The target was a dienelactone hydrolase domain-containing protein from Saccharomycetales.

Target sequence: MASNPPGECCRTRNFHEGTPIGTHKTILGLNTYQVGAEYGNDRIIVILVDVHGNKFNNTLLLADELSKAKYQVLIPDILSNDPVDGQDFATWLPKHGPEITAPIVDAFLKAVNDELKPKFLAGIGYCFGAKYVIQNLSSKGHLSAGAVAHPSFVTIEEVSAIKKPILISAAETDSIFTVELRHQSEAELIKIGARYQLDLFSGVEHGYSVRGDISNPVVKYAKEKTLDDQVRWFNQF

Starting minibinder sequence: DYFEKFEEAAEEVAEEMDVKLENAFKDGNNIMFIFLEDPSKQTALIINLDGVEKGDLKIIQWGKNEELAEALKEKIEEVL

Predicted starting complex, target first:
């Protein structure tokens, strides 16, 4: 196991200020937030969301910041318009198993390649979405490169199958991507000869990059650095 | 207490059904067991301890696997 299932810490949300500059519309069969369409299709980032879905304002603001680096950014609805919100995890989890979510992600990413035909297709995964970014960095996957932050539900076998460049951004305090599981993931990446970077941020917790309390300057730094590193990572390819 | 007993039950289920118990952990009042039937088939079975204390044992599934969930439930009922 390379990261544990989501837990109660995933439900906490600190809202960030700002008004998204993109729009939601139907793209390749899914309700999708789009920003940076004016840059064309050559370099696309797809964000695969956490349990809060593709209407969570903080995530839209991250896409807006990424688009400043001249990327078209897409955030598809991988949750069938069913974010966790106030639902009990006992009710929510069975509706969002890998047998349901993986085909949705795979079909969307395949359609991006087939119809938009980017020269470079990157994935960013936060918590829940990280599993599907990692799956798509395999030889059967659709991504050119990926980045994940505070991942959940990733298996060591999925890490072992990675064939494309990956950036992993980790929180010091994380019951989901624990110290032990982070060490196992690193060891596996080394063993397979992956192209990777692993960053560890002290003083932050699971979810810091999307929903952390940015009135705390340590959290603000880690969130902003994570996003800056994602841009720099992808600019190499 | 509950975690050790339930972990032993999950290990027995894994052996009996020829699946790998990939991980076991507790998060708050949830005990979670991750099973891997093959590299691409993952199941999380989750037990809420508040339900156990009330005599309402439910196995919550992520990555649906009814046979595995039923086997775990039976083993846990034996140690309760």

All structures and binding outcomes described here were predicted by computation, and none was measured in an experiment.

## Candidate 1: Ile34→Met

Ile34→Met, on the binder's second strand, was predicted to strengthen binding. Isoleucine had rested against the target's Met1 and Pro5, and methionine kept both while also reaching Phe153. A longer, more flexible side chain probably fitted this hydrophobic patch better. This candidate became the working design, the base for further mutations.

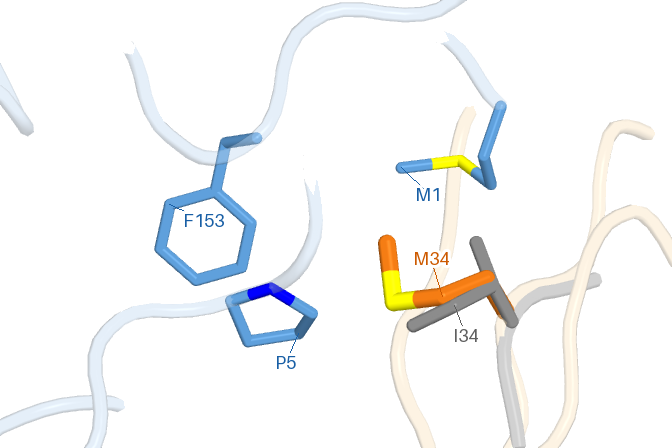
Ile34→Met, with the old side chain in gray, the new one in orange, and target residues Met1, Pro5 and Phe153 in blue. Throughout, dashed lines are the polar contacts of just the one model drawn; a bond that most other predictions lack is treated as absent in the text.

## Candidate 2: Gln61→Trp

With Gln61→Trp on the fourth strand, the candidate was expected to be a much weaker binder and was discarded. Glutamine had only grazed the target's Leu93 and Pro94. The mutant could not be placed reliably on the target, so poor accommodation of the bulky ring was only a possible explanation.

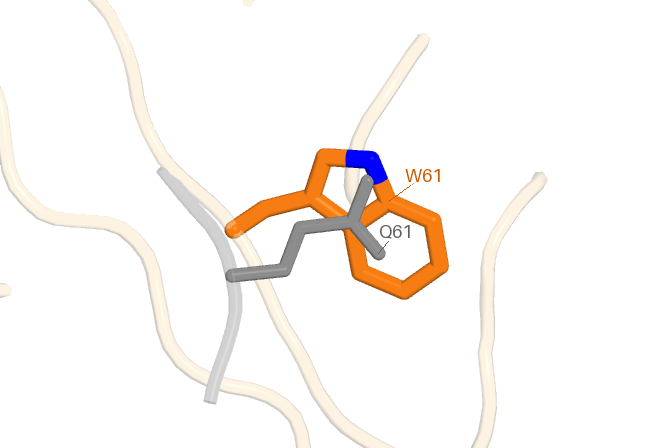
Gln61→Trp, with the variant laid onto the earlier design's pose and no target residue near enough to draw.

## Candidate 3: Gly63→Pro

The loop mutation Gly63→Pro was computed to be highly unfavorable. Glycine had lightly touched the target's Gly97, Pro98 and Glu99, and no dependable bound arrangement emerged with proline. Proline restricts the backbone far more than glycine does and may have displaced the neighboring binder residue Trp62, which lay against the target's Leu93, Gly97, Pro98, Lys131 and Phe153. Glycine stayed.

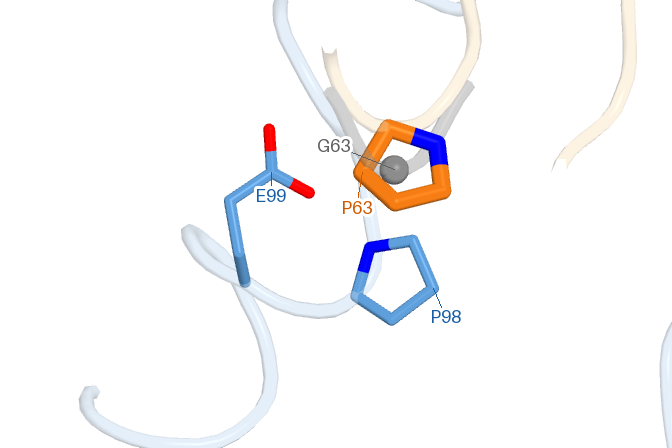
Gly63→Pro beside target residues Pro98 and Glu99.

## Candidate 4: Gln42→Pro

On the third strand, Gln42→Pro was expected to reduce affinity sharply and was rejected. Glutamine had hydrogen-bonded to the target's Lys131 and the backbone of Phe153 while leaning on Thr155. The mutant's position on the target was uncertain. Proline cannot make those side-chain bonds and also tends to disrupt strands, so either effect could have been responsible.

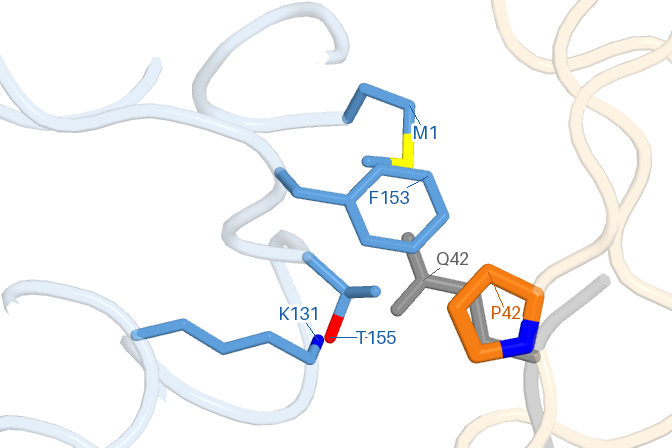
Gln42→Pro with target residues Met1, Lys131, Phe153 and Thr155.

## Candidate 5: Ile60→Leu

Ile60→Leu, on the fourth strand, left predicted binding about the same. The side chain stayed on the target's Ala90 and exchanged Pro94 for Thr91. Elsewhere, binder residues Met32, Pro39 and Ile46 gained contact with the target's Leu93, Glu157 and Ala90, respectively, while binder Phe25 parted from target Asn4. The rearranged packing brought no clear benefit, and the working design kept isoleucine.

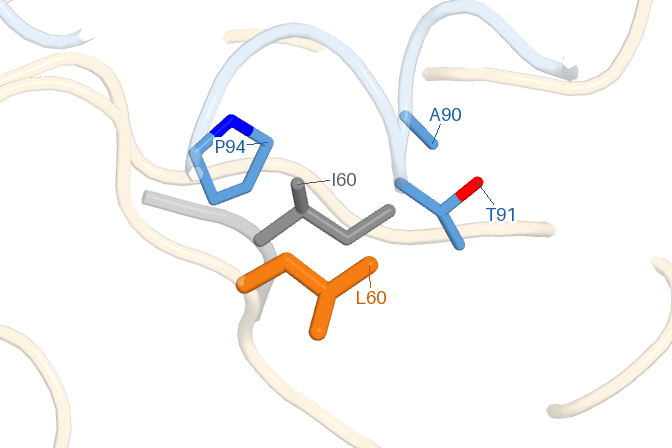
Ile60→Leu near target residues Ala90, Thr91 and Pro94.

## Candidate 6: Glu22→Lys

The first-strand charge reversal Glu22→Lys was predicted to weaken binding. Glutamate had packed against the target's Met1 and hydrogen-bonded to its backbone, but lay near the similarly charged target Glu157. Lysine kept the packing, lost the hydrogen bond and formed a salt bridge with Glu157. Meanwhile, the binder's Lys20 lost its own bridge to that residue, suggesting that the new lysine merely displaced an existing partner. The mutation was dropped.

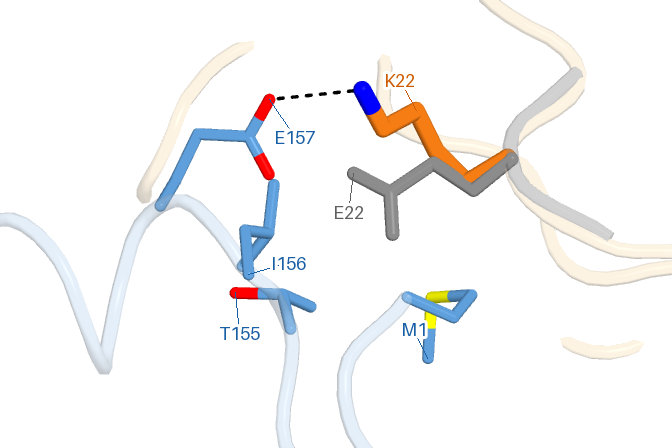
Glu22→Lys with target residues Met1, Thr155, Ile156 and Glu157.

## Candidate 7: Phe25→Val

Phe25→Val, also on the first strand, was expected to enhance affinity and joined the working design. Phenylalanine had lain against the target's Asn4 and Pro5, whereas valine only brushed Asn4. The contacts did not explain the gain, although valine's preference for strands may have contributed.

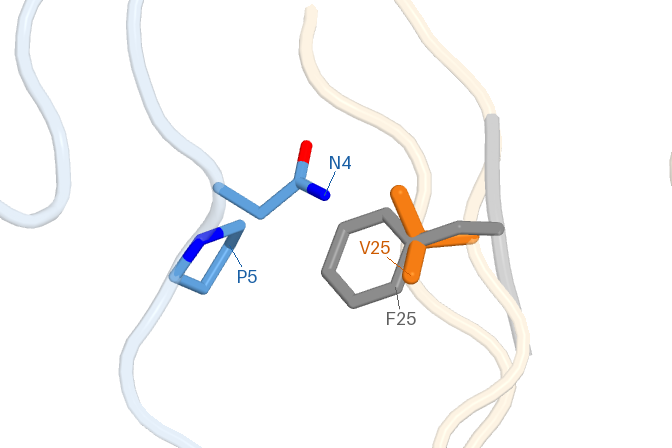
Phe25→Val beside target residues Asn4 and Pro5.

## Candidate 8: Ile60→Tyr

The candidate carrying Ile60→Tyr was expected to be a much stronger binder and became the working design. Tyrosine lay against the target's Ala90 and Thr91, where isoleucine had met Ala90 and Pro94. Binder Asn30 gained a hydrogen bond to target Asp88, and binder Met32 and Ile46 settled against target Leu93 and Ala90, respectively.

Leucine had produced those same packing gains without benefit, though before Val25 was present. The bond to Asp88 set tyrosine apart, so better seating of this part of the sheet was a plausible cause.

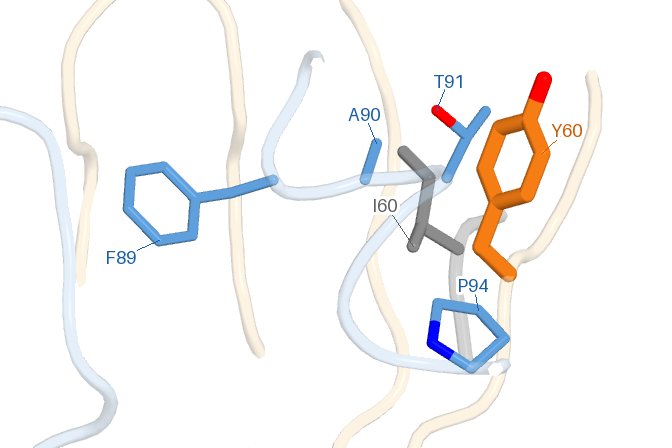
Ile60→Tyr with target residues Phe89, Ala90, Thr91 and Pro94.

## Candidate 9: Leu36→Asn

On the second strand, Leu36→Asn was computed to be roughly neutral and was not adopted. Leucine's packing against the target's Glu157 gave way to a hydrogen bond with it, and binder Val25 lost touch with target Asn4. Polar groups must give up water to bond with each other, which may have left little net gain.

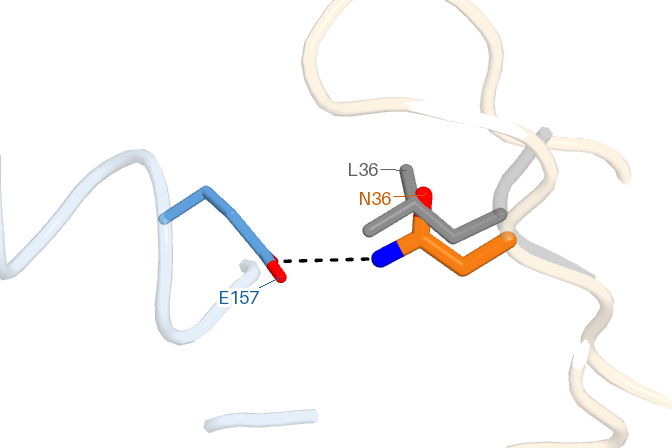
Leu36→Asn next to target residue Glu157.

## Candidate 10: Thr43→Val

Little change in affinity was expected from Thr43→Val on the third strand. Neither side chain made lasting contact with the target, which probably explained the tolerance. Binder Lys64 came to rest against target Glu99 without evident benefit, and threonine was retained.

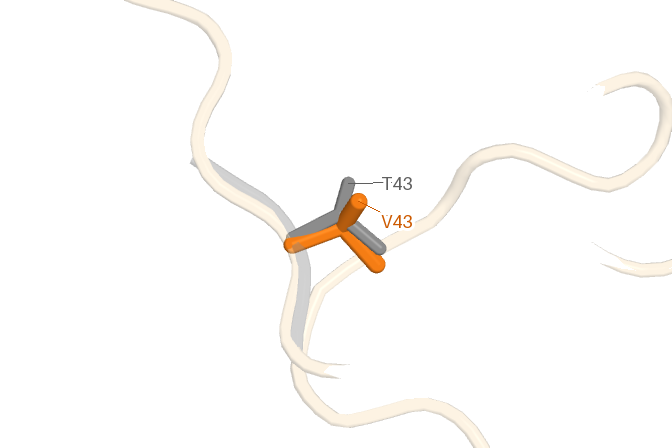
Thr43→Val, with no target residue close enough to show.

## Candidate 11: Glu22→Gln

Glu22→Gln was predicted neither to strengthen nor to weaken binding appreciably. Glutamine still lay against the target's Met1 and replaced the like-charge pairing with target Glu157 by a hydrogen bond. However, it lost the bond to the Met1 backbone. These changes may have offset each other, and glutamate remained.

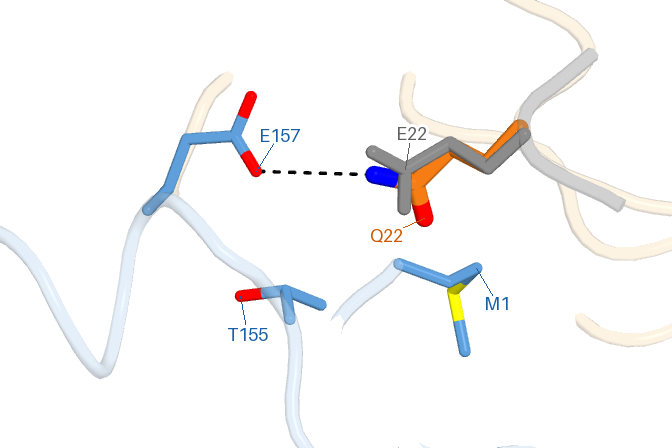
Glu22→Gln with target residues Met1, Thr155 and Glu157.

## Candidate 12: Glu22→Ala

Shortening the same side chain, Glu22→Ala, was computed to make little difference and was not kept. Alanine still touched the target's Met1, with neither the backbone hydrogen bond nor the negative charge near target Glu157. Binder Val25 gained contact with target Pro5, while binder Leu36 lost contact with Glu157. Glutamate's polar interactions therefore seemed to contribute little on balance.

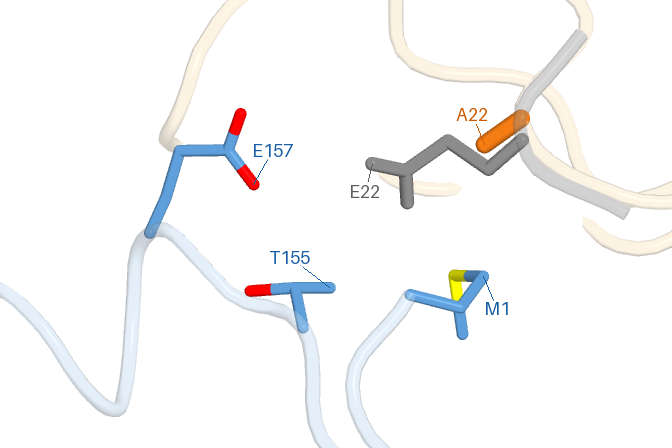
Glu22→Ala near target residues Met1, Thr155 and Glu157.

## Candidate 13: Tyr60→Ala

With Tyr60→Ala, the candidate was expected to bind about as well as the working design. Alanine kept contact with the target's Ala90 but no longer reached Thr91. This argued against crediting the earlier large gain to the tyrosine ring itself. Replacing isoleucine may have let the surrounding interface settle, though the contacts did not show why leucine had failed to help. Tyrosine stayed.

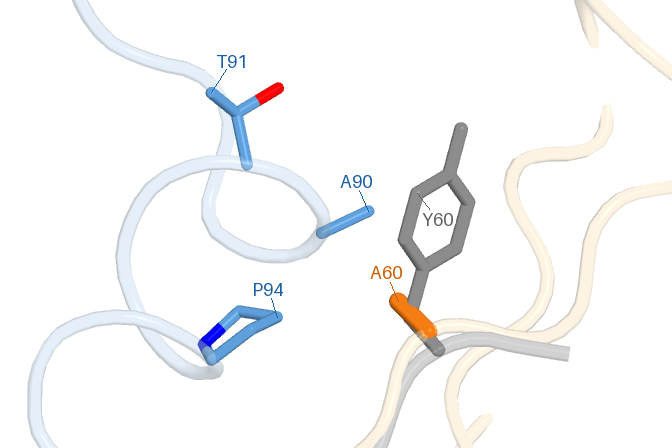
Tyr60→Ala beside target residues Ala90, Thr91 and Pro94.

## Candidate 14: Tyr60→Trp

Tyr60→Trp was expected to reduce affinity and was set aside. Tryptophan kept tyrosine's contacts with the target's Ala90 and Thr91 and added Pro94. Since even alanine had sufficed here, the larger ring may have hindered the sheet's fit against this target helix despite touching more of it.

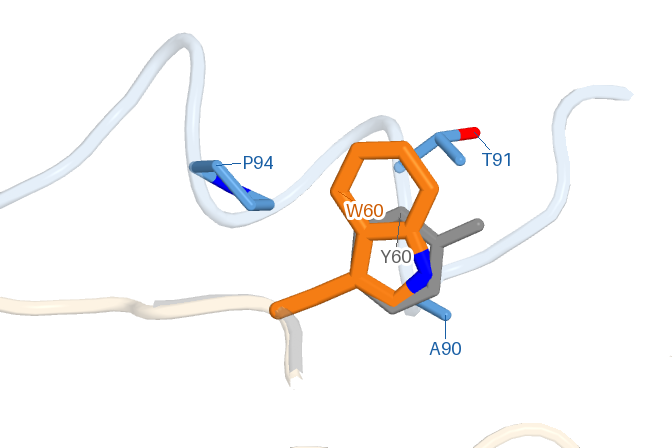
Tyr60→Trp with target residues Ala90, Thr91 and Pro94.

## Candidate 15: Asp27→Phe

On the first strand, Asp27→Phe was predicted to weaken binding greatly. Aspartate had nestled against the target's Gly7 and Glu8 and hydrogen-bonded to the Glu8 backbone, despite sharing that residue's charge. No trustworthy model of the mutant complex emerged. A large nonpolar ring probably suited this close polar contact poorly, and the working design kept aspartate.

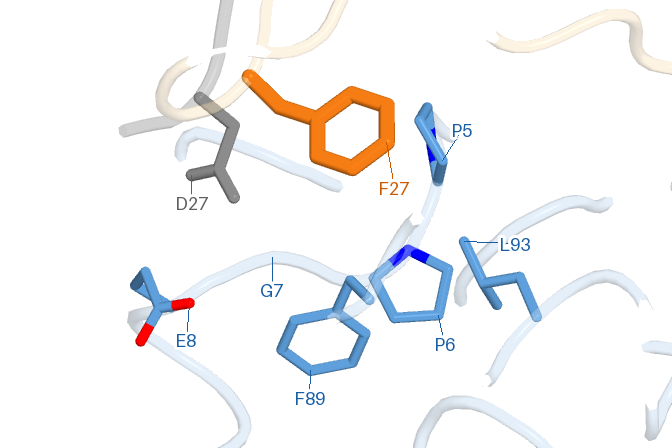
Asp27→Phe with target residues Pro5, Pro6, Gly7, Glu8, Phe89 and Leu93.

## Candidate 16: Ile46→Phe

Ile46→Phe, on the third strand, was computed to be strongly unfavorable and was rejected. Isoleucine had sat against the target's Ala90 and Leu93, whereas phenylalanine met Pro5 and Leu93. Binder Met32 lost its contact with Leu93, and binder Asn30 and Asn48 lost their hydrogen bonds to target Asp88. The ring seemed to have crowded its neighbors away from their partners.

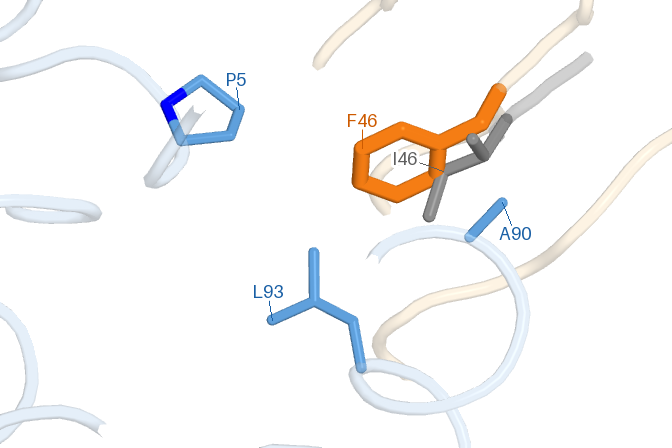
Ile46→Phe among target residues Pro5, Ala90 and Leu93.

## The final design

The best design overall was candidate 8, which combined Ile34→Met, Phe25→Val and Ile60→Tyr. It was expected to be a much stronger binder than the starting design, and its interface was modelled with confidence.

Final sequence: DYFEKFEEAAEEVAEEMDVKLENAVKDGNNIMFMFLEDPSKQTALIINLDGVEKGDLKIYQWGKNEELAEALKEKIEEVL

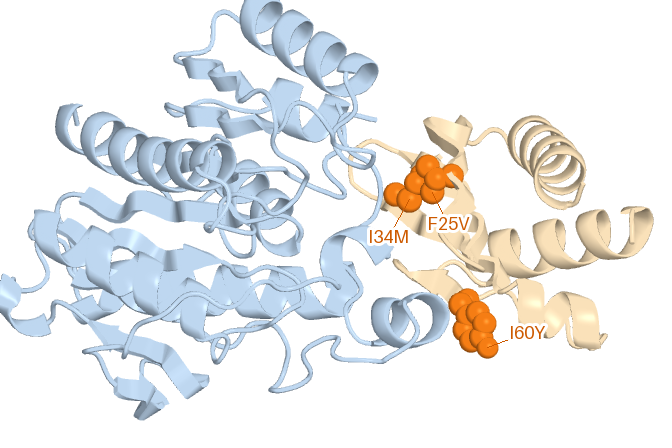
The final complex, with the target in pale blue, the binder in pale orange and the side chains that differ from the start as orange spheres.

## What the predictions favored

The predictions favored a sheet with well-fitted hydrophobic side chains. Binder Met32 and Met34 together covered the target's Met1, Pro5 and Leu93, although Met34's contact with Phe153 did not persist. Binder Ile46 met target Ala90 and Leu93, and binder Trp62, never itself mutated, packed broadly and bonded to the backbone of target His96.

Polar binder residues supplied further hydrogen bonds to the target: Asn23 to Asn4, Asp27 to the Glu8 backbone, Asn30 and Asn48 to Asp88, and Gln42 to Lys131 and the Phe153 backbone.

Within the binder, the predictions preferred methionine to isoleucine at position 34, valine to phenylalanine at 25, and tyrosine or alanine at 60. They tolerated glutamine or alanine at 22, asparagine at 36 and valine at 43. They argued against proline at 42 or 63, phenylalanine at 27 or 46, tryptophan at 60 or 61, and lysine at 22.